# A nanobody against ClpS: a review of interface swaps

The nanobody covers a largely helical surface of the ATP-dependent Clp protease adapter protein ClpS from Planctomycetota. Nonpolar side chains make up much of this patch, with acidic and basic groups set among them and around its edges.

Target sequence: MSVPQIAAPAKENEAARREKPRRAPRYRVLLHNDHVTPMDFVVAMLLRHFHKTEHEAQRLTWEAHTRKVSLIAVLPLEQAEFRVAQVHAIARPRKFPLTLTYEPEE

Starting nanobody: QVQLQESGGGLVQPGGSLRLSCAASGSTSGIFFIGWYRQVPGKERELVATIFDSGSKLFADSARGRFTISRGNAKNTVYLQMNNLKPEDTAVYYCWSYDDYLKDPYTWGQGTQVTVSS

Predicted complex (target, then binder):
């Protein structure tokens, strides 16, 4: 029997049937190369907002520089959205075209 | 506020050396990195070298093996040691600093001219 739409309602049942955080969707966060953003600024963003070690931050920055893109993190959607927004909010007022994107992991 | 003063530029013959200084003053305790960039007229500024508060360093390919970067004992001065200088190193050299805890998080210096000529 379908649960009464309002009493055990579609929303309540939808929440109960909704994804349990058993396999929270993961998102690949990508750092894209550009010719304007200073590389030391990019390293700083990875250190402060993605909590990379110094070696990792430099490697990921150089990888983006040489291969046009680097995979910097795999995160749940909310975290990917939040950290990408933080970096963009710092970069855009300074006219840095630094671009991070995120896409579902499979 | 952070203020940066470059010094040490000048005229040098090919093969020579110069040491540039970037002295930071003002609210300097939170500076995350100081980087050196250079600019040839008509071209964009390009990275030369950066030193982070941890002591970690980042170098452009053109600087590898010839330039070193270090922090002075007072920690508010960063040095760029340039060895085996070549005519293509002729440029205005700028330092810049970054501290994400400041209202204005980054500052550029005024620049110092380096000229390498035969």
């Amino acid at each position: 029997m379908s649960v009464p739409q309002i009493a055990a309602p579609a929303k309540e049942n939808e929440a109960a049937r909704r994804e349990k955080p058993r396999r929270a969707p993961r998102y690949r966060v990508l750092l894209h190369n550009d010719h304007v953003t200073p590389m030391d600024f990019v390293v700083a963003m990875l250190l402060r907002h993605f909590h990379k070690t110094e070696h990792e931050a430099q490697r990921l920055t150089w990888e983006a520089h040489t291969r046009k893109v680097s995979l910097i993190a795999v995160l749940p959607l909310e975290q990917a959205e939040f950290r990408v927004a933080q970096v963009h909010a710092i970069a855009r007022p300074r006219k840095f075209p630094l671009t991070l994107t995120y896409e579902p992991e499979e | 506020q952070v203020q940066l003063q470059e010094s040490g530029g000048g005229l040098v013959q090919p093969g020579g050396s110069l040491r540039l200084s970037c002295a930071a003053s003002g609210s300097t305790s939170g500076i995350f990195f100081i980087g050196w960039y250079r600019q040839v007229p008509g071209k964009e500024r390009e990275l030369v070298a950066t030193i982070f508060d941890s002591g970690s360093k980042l170098f452009a390919d053109s600087a590898r093996g010839r330039f070193t970067i270090s922090r002075g004992n007072a920690k508010n001065t960063v040095y760029l040691q340039m060895n085996n200088l070549k005519p293509e190193d002729t440029a205005v050299y700028y330092c810049w600093s970054y501290d994400d805890y400041l209202k204005d998080p980054y500052t550029w210096g005024q620049g110092t001219q380096v000229t390498v000529s035969s």

Residues are numbered sequentially along each chain, not by an antibody scheme. Every structure and every effect on binding described here is computed, not measured.

In the starting model, target Asp40 takes hydrogen bonds from binder Tyr37, Thr50 and Trp96. Nearby, the rings of binder Phe32, Phe33, Phe52 and Tyr98 cover a stretch that includes target Phe41, Val43, Ala44 and Leu47. The binder's CDR2 loop meets target Glu54 and Gln58, while CDR3 reaches target Arg48, Arg94 and Phe96.

Each candidate is made from, and compared with, the reference, meaning the best design so far. The starting nanobody is the first reference.

## Asp100Tyr

With Asp100Tyr in CDR3, the nanobody is predicted to bind much more weakly. In the reference, binder Asp100 forms a salt bridge with target Arg48. Tyrosine removes the negative charge and puts a bulky ring in its place, so losing the charge pair is a likely cause. The candidate cannot be placed reliably on the target, which leaves the ring's contacts unknown. Asp100 stays.

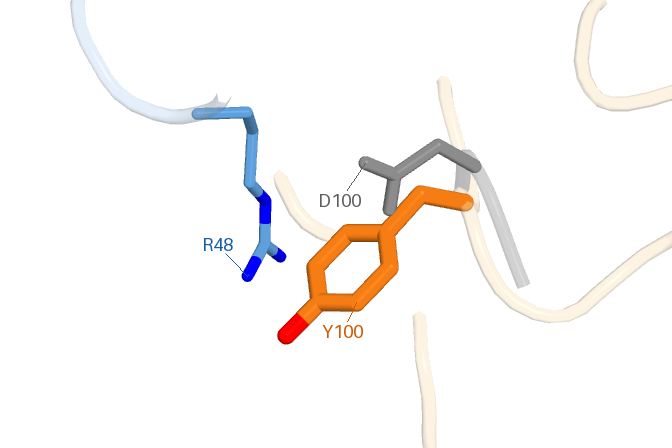
Asp100Tyr is laid onto the reference pose beside target Arg48, with the old side chain in gray, the new one in orange and the target in blue. Dashes in these pictures mark polar contacts in a single prediction; the description keeps to bonds found in a majority of the models.

## Ser54His and Tyr98Trp

This candidate pairs Ser54His in CDR2 with Tyr98Trp in CDR3, and predicted binding is reduced. Binder Ser54 normally hydrogen-bonds to target Glu54, and binder Tyr98 rests against target Phe41. Both replacements are larger and may fit poorly where the originals already make contact. With no dependable model of the new complex, neither swap can be singled out, and both are dropped.

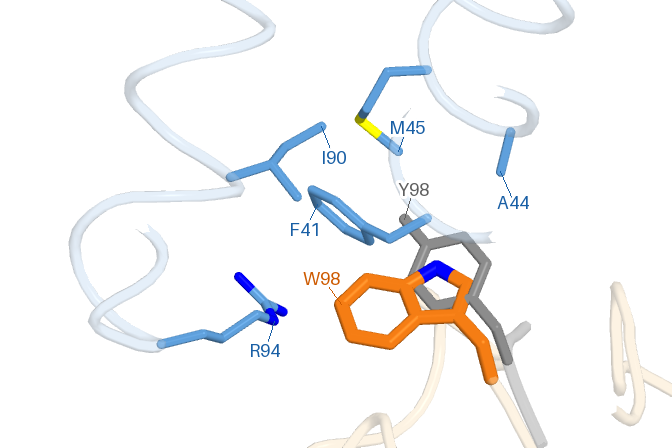
Tyr98Trp is shown with target Phe41, Ala44, Met45, Ile90 and Arg94.

## Phe52Tyr

With Phe52Tyr in CDR2, predicted affinity increases. Binder Phe52 lies against target Asp40, Val43 and Leu47. Tyrosine keeps those contacts, also touches target Ala44, and forms a hydrogen bond to the backbone of Asp40. The gain plausibly comes from preserving the ring on a nonpolar surface while adding a hydroxyl that has a partner within reach. This candidate becomes the reference.

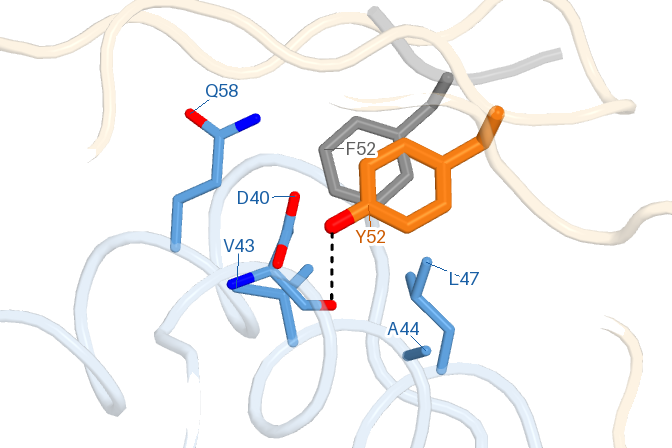
Phe52Tyr is shown among target Asp40, Val43, Ala44, Leu47 and Gln58.

## Asp100Tyr and Tyr106Ser

Together, the CDR3 swaps Asp100Tyr and Tyr106Ser are predicted to be very harmful. The first removes the charge that pairs with target Arg48, and the second removes a ring that leans on target Arg94. No trustworthy pose emerges to show what replaces them. Since Asp100Tyr alone causes a large predicted loss, the result says little about serine at binder position 106. The reference is unchanged.

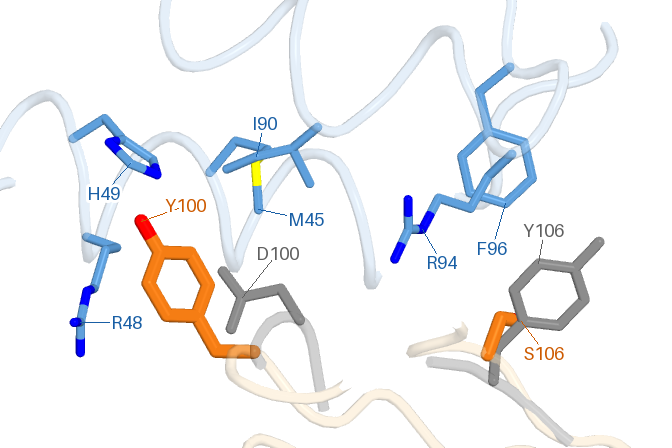
Asp100Tyr and Tyr106Ser appear with nearby target residues, including Arg48, Arg94 and Phe96.

## Asp100Tyr and Tyr101Glu

When Asp100Tyr comes with the adjacent Tyr101Glu, predicted affinity decreases sharply. In the reference, binder Asp100 holds the salt bridge to target Arg48, which binder Tyr101 only grazes. The swaps in effect move the negative charge one place along CDR3. The new geometry is uncertain, but an acid next door apparently cannot make up for the change at position 100. Neither swap is kept.

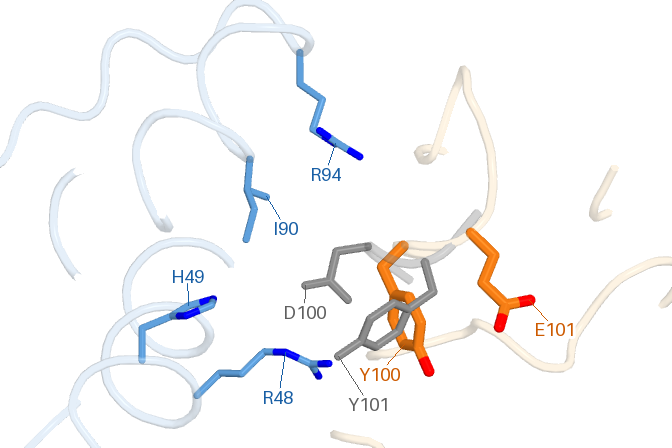
Asp100Tyr and Tyr101Glu are shown with target Arg48, His49, Ile90 and Arg94.

## Phe32Ile and Thr50Asn

Combining Phe32Ile in CDR1 with Thr50Asn in CDR2 greatly reduces predicted binding. Binder Phe32 covers target Ala44 and Arg48, and binder Thr50 both touches and hydrogen-bonds to target Asp40. Isoleucine is nonpolar but lacks a broad, flat face, while asparagine can donate a hydrogen bond but with a different reach. Either mismatch could matter, and the modelled complex is too uncertain to separate them. The pair is set aside.

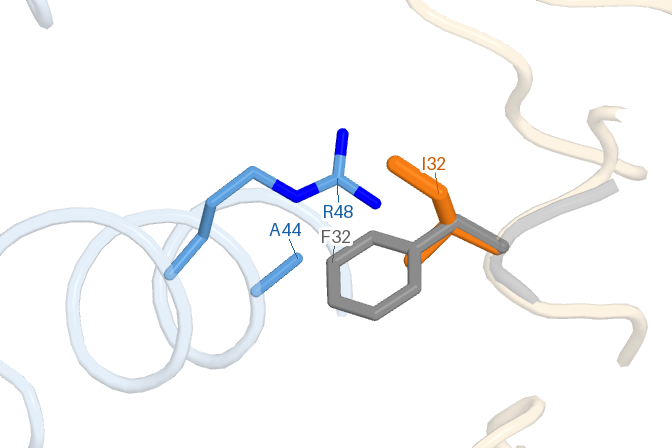
Phe32Ile is overlaid on the reference pose next to target Ala44 and Arg48.

## Ile34Val

The CDR1 swap Ile34Val gives a candidate that is predicted to bind far more weakly. Binder Ile34 has no consistent contact with the target, and the valine variant has no reliable placement, so the contacts do not explain the result. One possibility is that isoleucine supports the loop carrying binder Phe32 and Phe33, and that even a slightly shorter side chain unsettles it. Ile34 is retained.

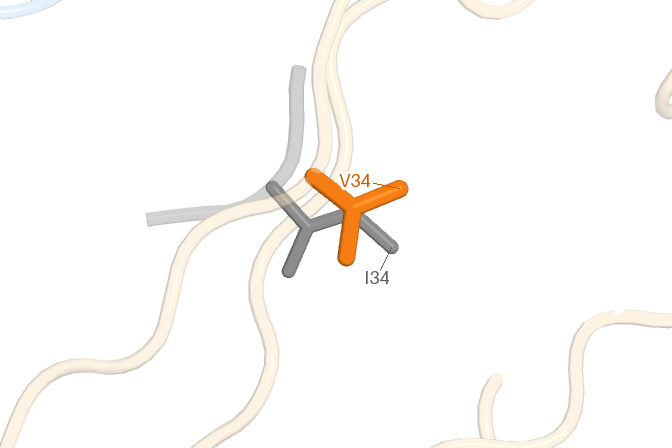
Ile34Val is shown with no target residue close enough to be drawn.

## Tyr101Phe and Leu102Val

Predicted affinity decreases with Tyr101Phe and Leu102Val, both in CDR3. Binder Tyr101 only brushes target Arg48, and phenylalanine there makes no lasting contact. Position 102 has no steady contact as either leucine or valine. Elsewhere, however, binder Trp96 loses its packing against target Phe96. This suggests an indirect effect through the shape of the loop, although it cannot be assigned to one swap. The reference stands.

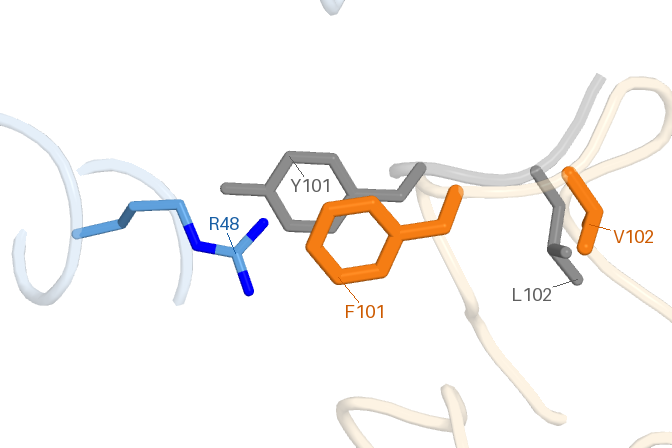
Tyr101Phe and Leu102Val are shown with target Arg48.

## Thr50Pro and Lys57Asp

In CDR2, Thr50Pro with Lys57Asp is predicted to be strongly harmful. Proline lacks the hydroxyl that binder Thr50 offers to target Asp40, and it also constrains the backbone. Binder Lys57 bonds to target Gln58 through its backbone, which aspartate could do in principle, but the swap brings a negative charge toward target Glu54. These remain possible explanations, because the candidate finds no convincing pose. Both swaps are discarded.

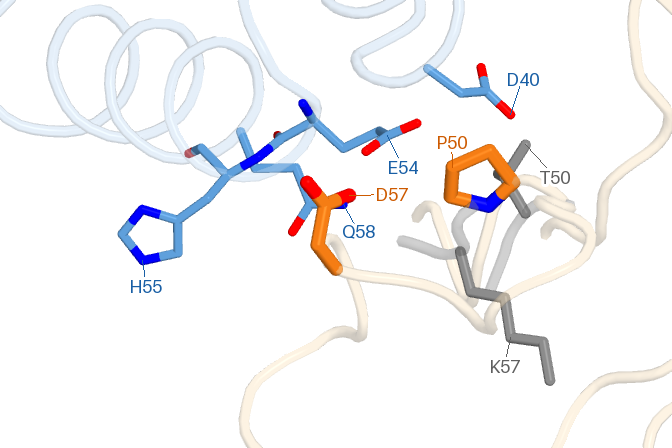
Thr50Pro and Lys57Asp are laid onto the reference pose with target Asp40, Glu54, His55 and Gln58.

## Phe33Val and Leu58Phe

A candidate carrying Phe33Val in CDR1 and Leu58Phe in CDR2 is predicted to bind much more weakly. Binder Phe33 spans target Asp40, Phe41 and Ala44, while binder Leu58 sits against target Asp40 and Gln58. Valine may leave a gap at the first site, and a rigid ring may crowd the second. No reliable structure is available to distinguish these ideas, and neither swap goes forward.

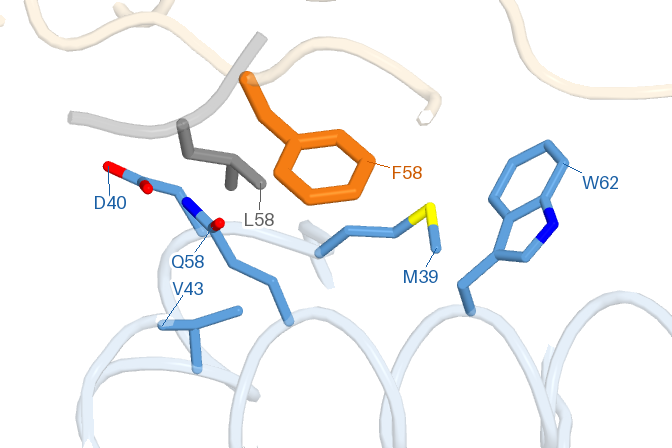
Leu58Phe is shown among target Met39, Asp40, Val43, Gln58 and Trp62.

## Phe33Met

Phe33Met on its own greatly reduces predicted binding. Methionine keeps the position nonpolar, but replaces the ring lying on target Asp40, Phe41 and Ala44 with a flexible chain. Its own contacts cannot be established. As a single swap, it suggests that hydrophobicity is not enough here and that the ring's shape matters, a reading that also fits the candidate containing Phe33Val. The binder keeps Phe33.

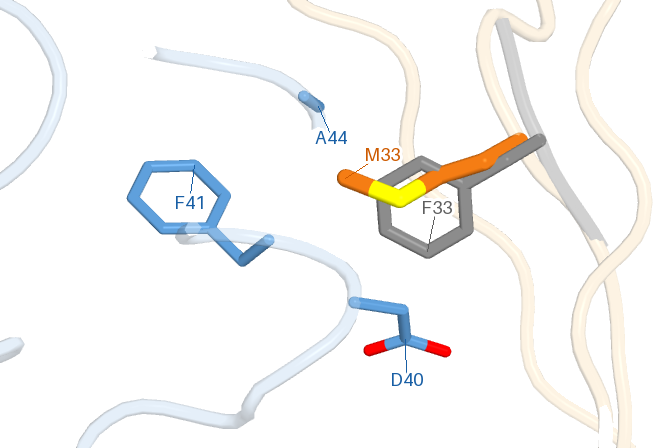
Phe33Met is superimposed on the reference pose with target Asp40, Phe41 and Ala44.

## Asp100Tyr with Tyr52 in place

Asp100Tyr is now made alone on the reference carrying Tyr52, and predicted affinity again decreases steeply. The charge that pairs with target Arg48 is gone, and the complex is once more poorly defined. The extra hydrogen bond available to binder Tyr52 does not appear to make Asp100 dispensable, so the aspartate remains.

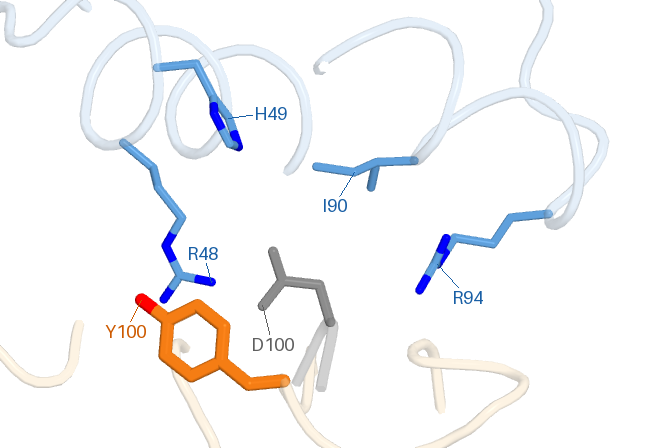
Asp100Tyr is laid onto the reference pose with target Arg48, His49, Ile90 and Arg94.

## Tyr52Phe and Pro105Ala

With Tyr52Phe in CDR2 and Pro105Ala in CDR3, the nanobody is predicted to bind more tightly. The restored binder Phe52 touches target Val43 and Leu47, giving up the tyrosine's contacts with target Asp40 and Ala44. Binder Ala105 loses the proline's packing on target Arg94 and has no steady contact of its own. Instead, the backbones of binder Asp99 and Leu102 gain hydrogen bonds to that arginine.

Removing the proline may let CDR3 settle differently around target Arg94. This candidate differs from the starting nanobody only by Pro105Ala, so that swap accounts for its predicted advantage over the start. Whether reverting position 52 helps or costs anything alongside Ala105 is unknown. The candidate becomes the reference.

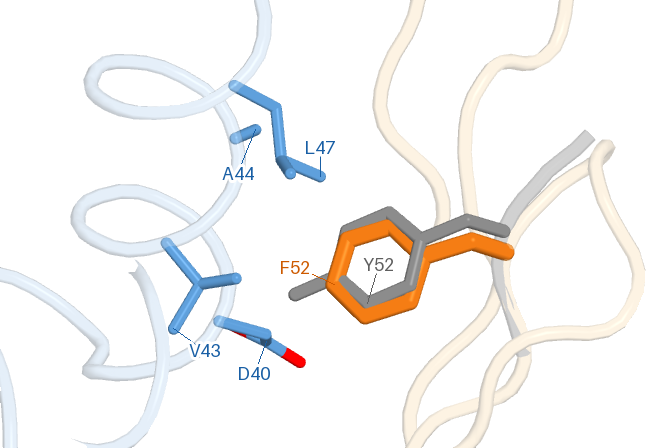
Tyr52Phe is shown with target Asp40, Val43, Ala44 and Leu47.

## Phe32Gly and Tyr106Asp

Predicted binding is greatly reduced by Phe32Gly together with Tyr106Asp. In the current reference, binder Phe32 covers target Ala44, Leu47 and Arg48, whereas binder Tyr106 no longer has a stable contact. Glycine removes that packing surface and may loosen CDR1. This is a plausible cause, but the pose is unresolved and the new charge in CDR3 could also contribute. Neither swap is adopted.

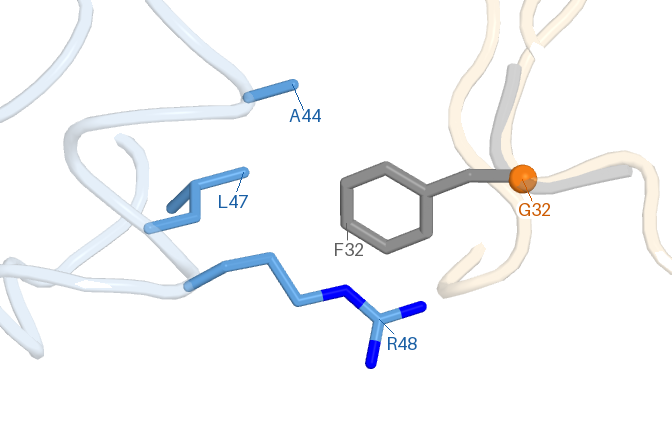
Phe32Gly is overlaid on the reference pose with target Ala44, Leu47 and Arg48.

## Phe32Met and Tyr106Leu

At the same positions, Phe32Met and Tyr106Leu bring a large decrease in predicted affinity. Binder Met32 still touches target Ala44 and Arg48 but misses target Leu47, and the backbone of binder Asp99 loses its hydrogen bond to target Arg94.

There are new contacts too. Binder Leu106 meets target Phe96, binder Phe52 meets target Asp40, and binder Tyr101 lies against target Arg48 and hydrogen-bonds to it. What is lost may simply matter more than what is gained, though the contacts alone do not explain so large a drop. The reference stays as it is.

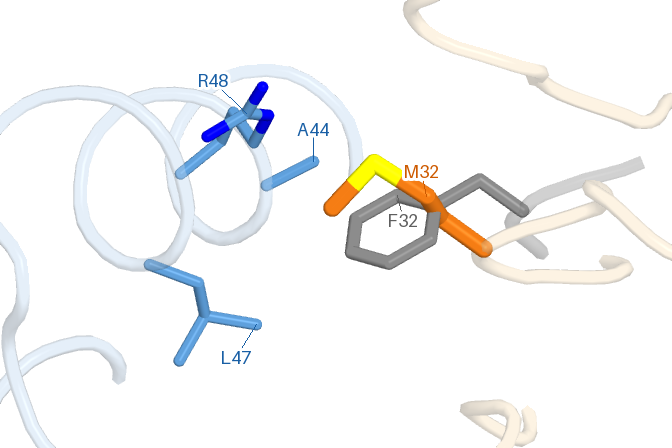
Phe32Met is shown beside target Ala44, Leu47 and Arg48.

## Leu58Met and Tyr106Ser

Pairing Leu58Met in CDR2 with Tyr106Ser in CDR3 improves predicted binding. Binder Leu58 touches target Asp40 and Gln58. Methionine keeps Gln58 and exchanges Asp40 for target Met39, Val43 and Trp62, a nonpolar group that its longer, unbranched chain seems well suited to reach. Binder position 106 has no steady contact before or after. The contacts point toward Met58, but no candidate isolates it, and both swaps enter the new reference.

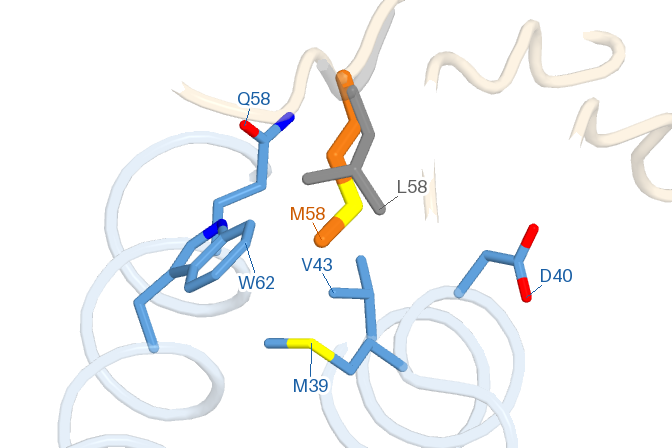
Leu58Met is shown among target Met39, Asp40, Val43, Gln58 and Trp62.

## Phe32Gly and Met58Leu

Phe32Gly combined with the reversion Met58Leu is predicted to be very harmful. Binder Gly32 retains none of the ring's contacts with target Ala44, Leu47 and Arg48. Binder Leu58 touches only target Asp40, leaving target Met39, Val43, Gln58 and Trp62. Packing thus thins in separate parts of the interface, which probably explains the loss, although each swap's share is unknown. Both are rejected.

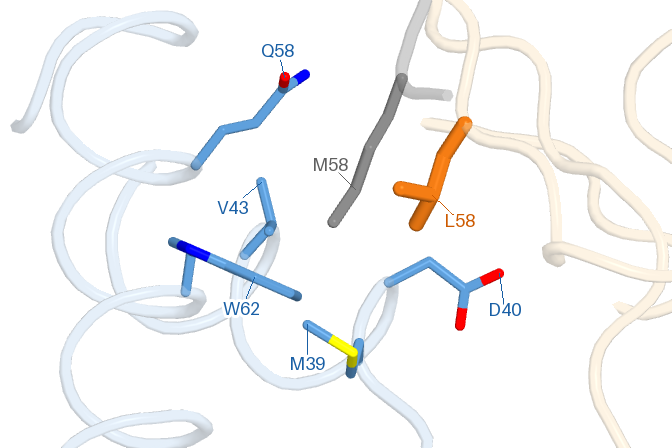
Met58Leu is shown with target Met39, Asp40, Val43, Gln58 and Trp62.

## The resulting design: Leu58Met, Pro105Ala and Tyr106Ser

The best design overall carries Leu58Met, Pro105Ala and Tyr106Ser. It is predicted to bind far more tightly than the starting nanobody, and its interface is modelled with confidence.

Final sequence: QVQLQESGGGLVQPGGSLRLSCAASGSTSGIFFIGWYRQVPGKERELVATIFDSGSKMFADSARGRFTISRGNAKNTVYLQMNNLKPEDTAVYYCWSYDDYLKDASTWGQGTQVTVSS

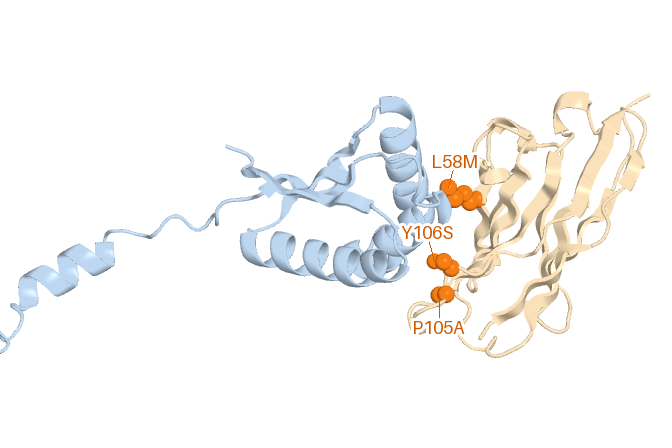
The whole final complex shows the target in pale blue and the binder in pale orange, with the side chains changed by Leu58Met, Pro105Ala and Tyr106Ser as orange spheres.

## What this surface wants from a binder

The predictions favor phenylalanine at binder positions 32 and 33, covering the target helix from Asp40 to Arg48, and an aspartate at position 100 to pair with target Arg48. The best model also keeps binder Tyr37, Thr50 and Trp96 as hydrogen-bond donors around target Asp40, although none is tested alone. It retains a small polar Ser54 facing target Glu54, and the ring of binder Tyr98 against target Phe41, Met45 and Arg94. Binder position 52 accommodates phenylalanine or tyrosine, and Tyr52 with Ala105 remains untested.

The predictions also favor alanine over proline at binder position 105, apparently so that the CDR3 backbone can engage target Arg94. They favor a flexible, nonpolar methionine at position 58, reaching target Met39, Val43 and Trp62, at least when paired with binder Ser106.

The clearest swaps to avoid are Asp100Tyr, Phe33Met and Ile34Val, each predicted to be very harmful alone. Replacing binder Phe32 or Thr50 also looks risky, though that evidence comes from paired swaps. Residues with little or no target contact deserve care as well, since changes at binder position 34, or at 101 and 102 together, reduce predicted binding.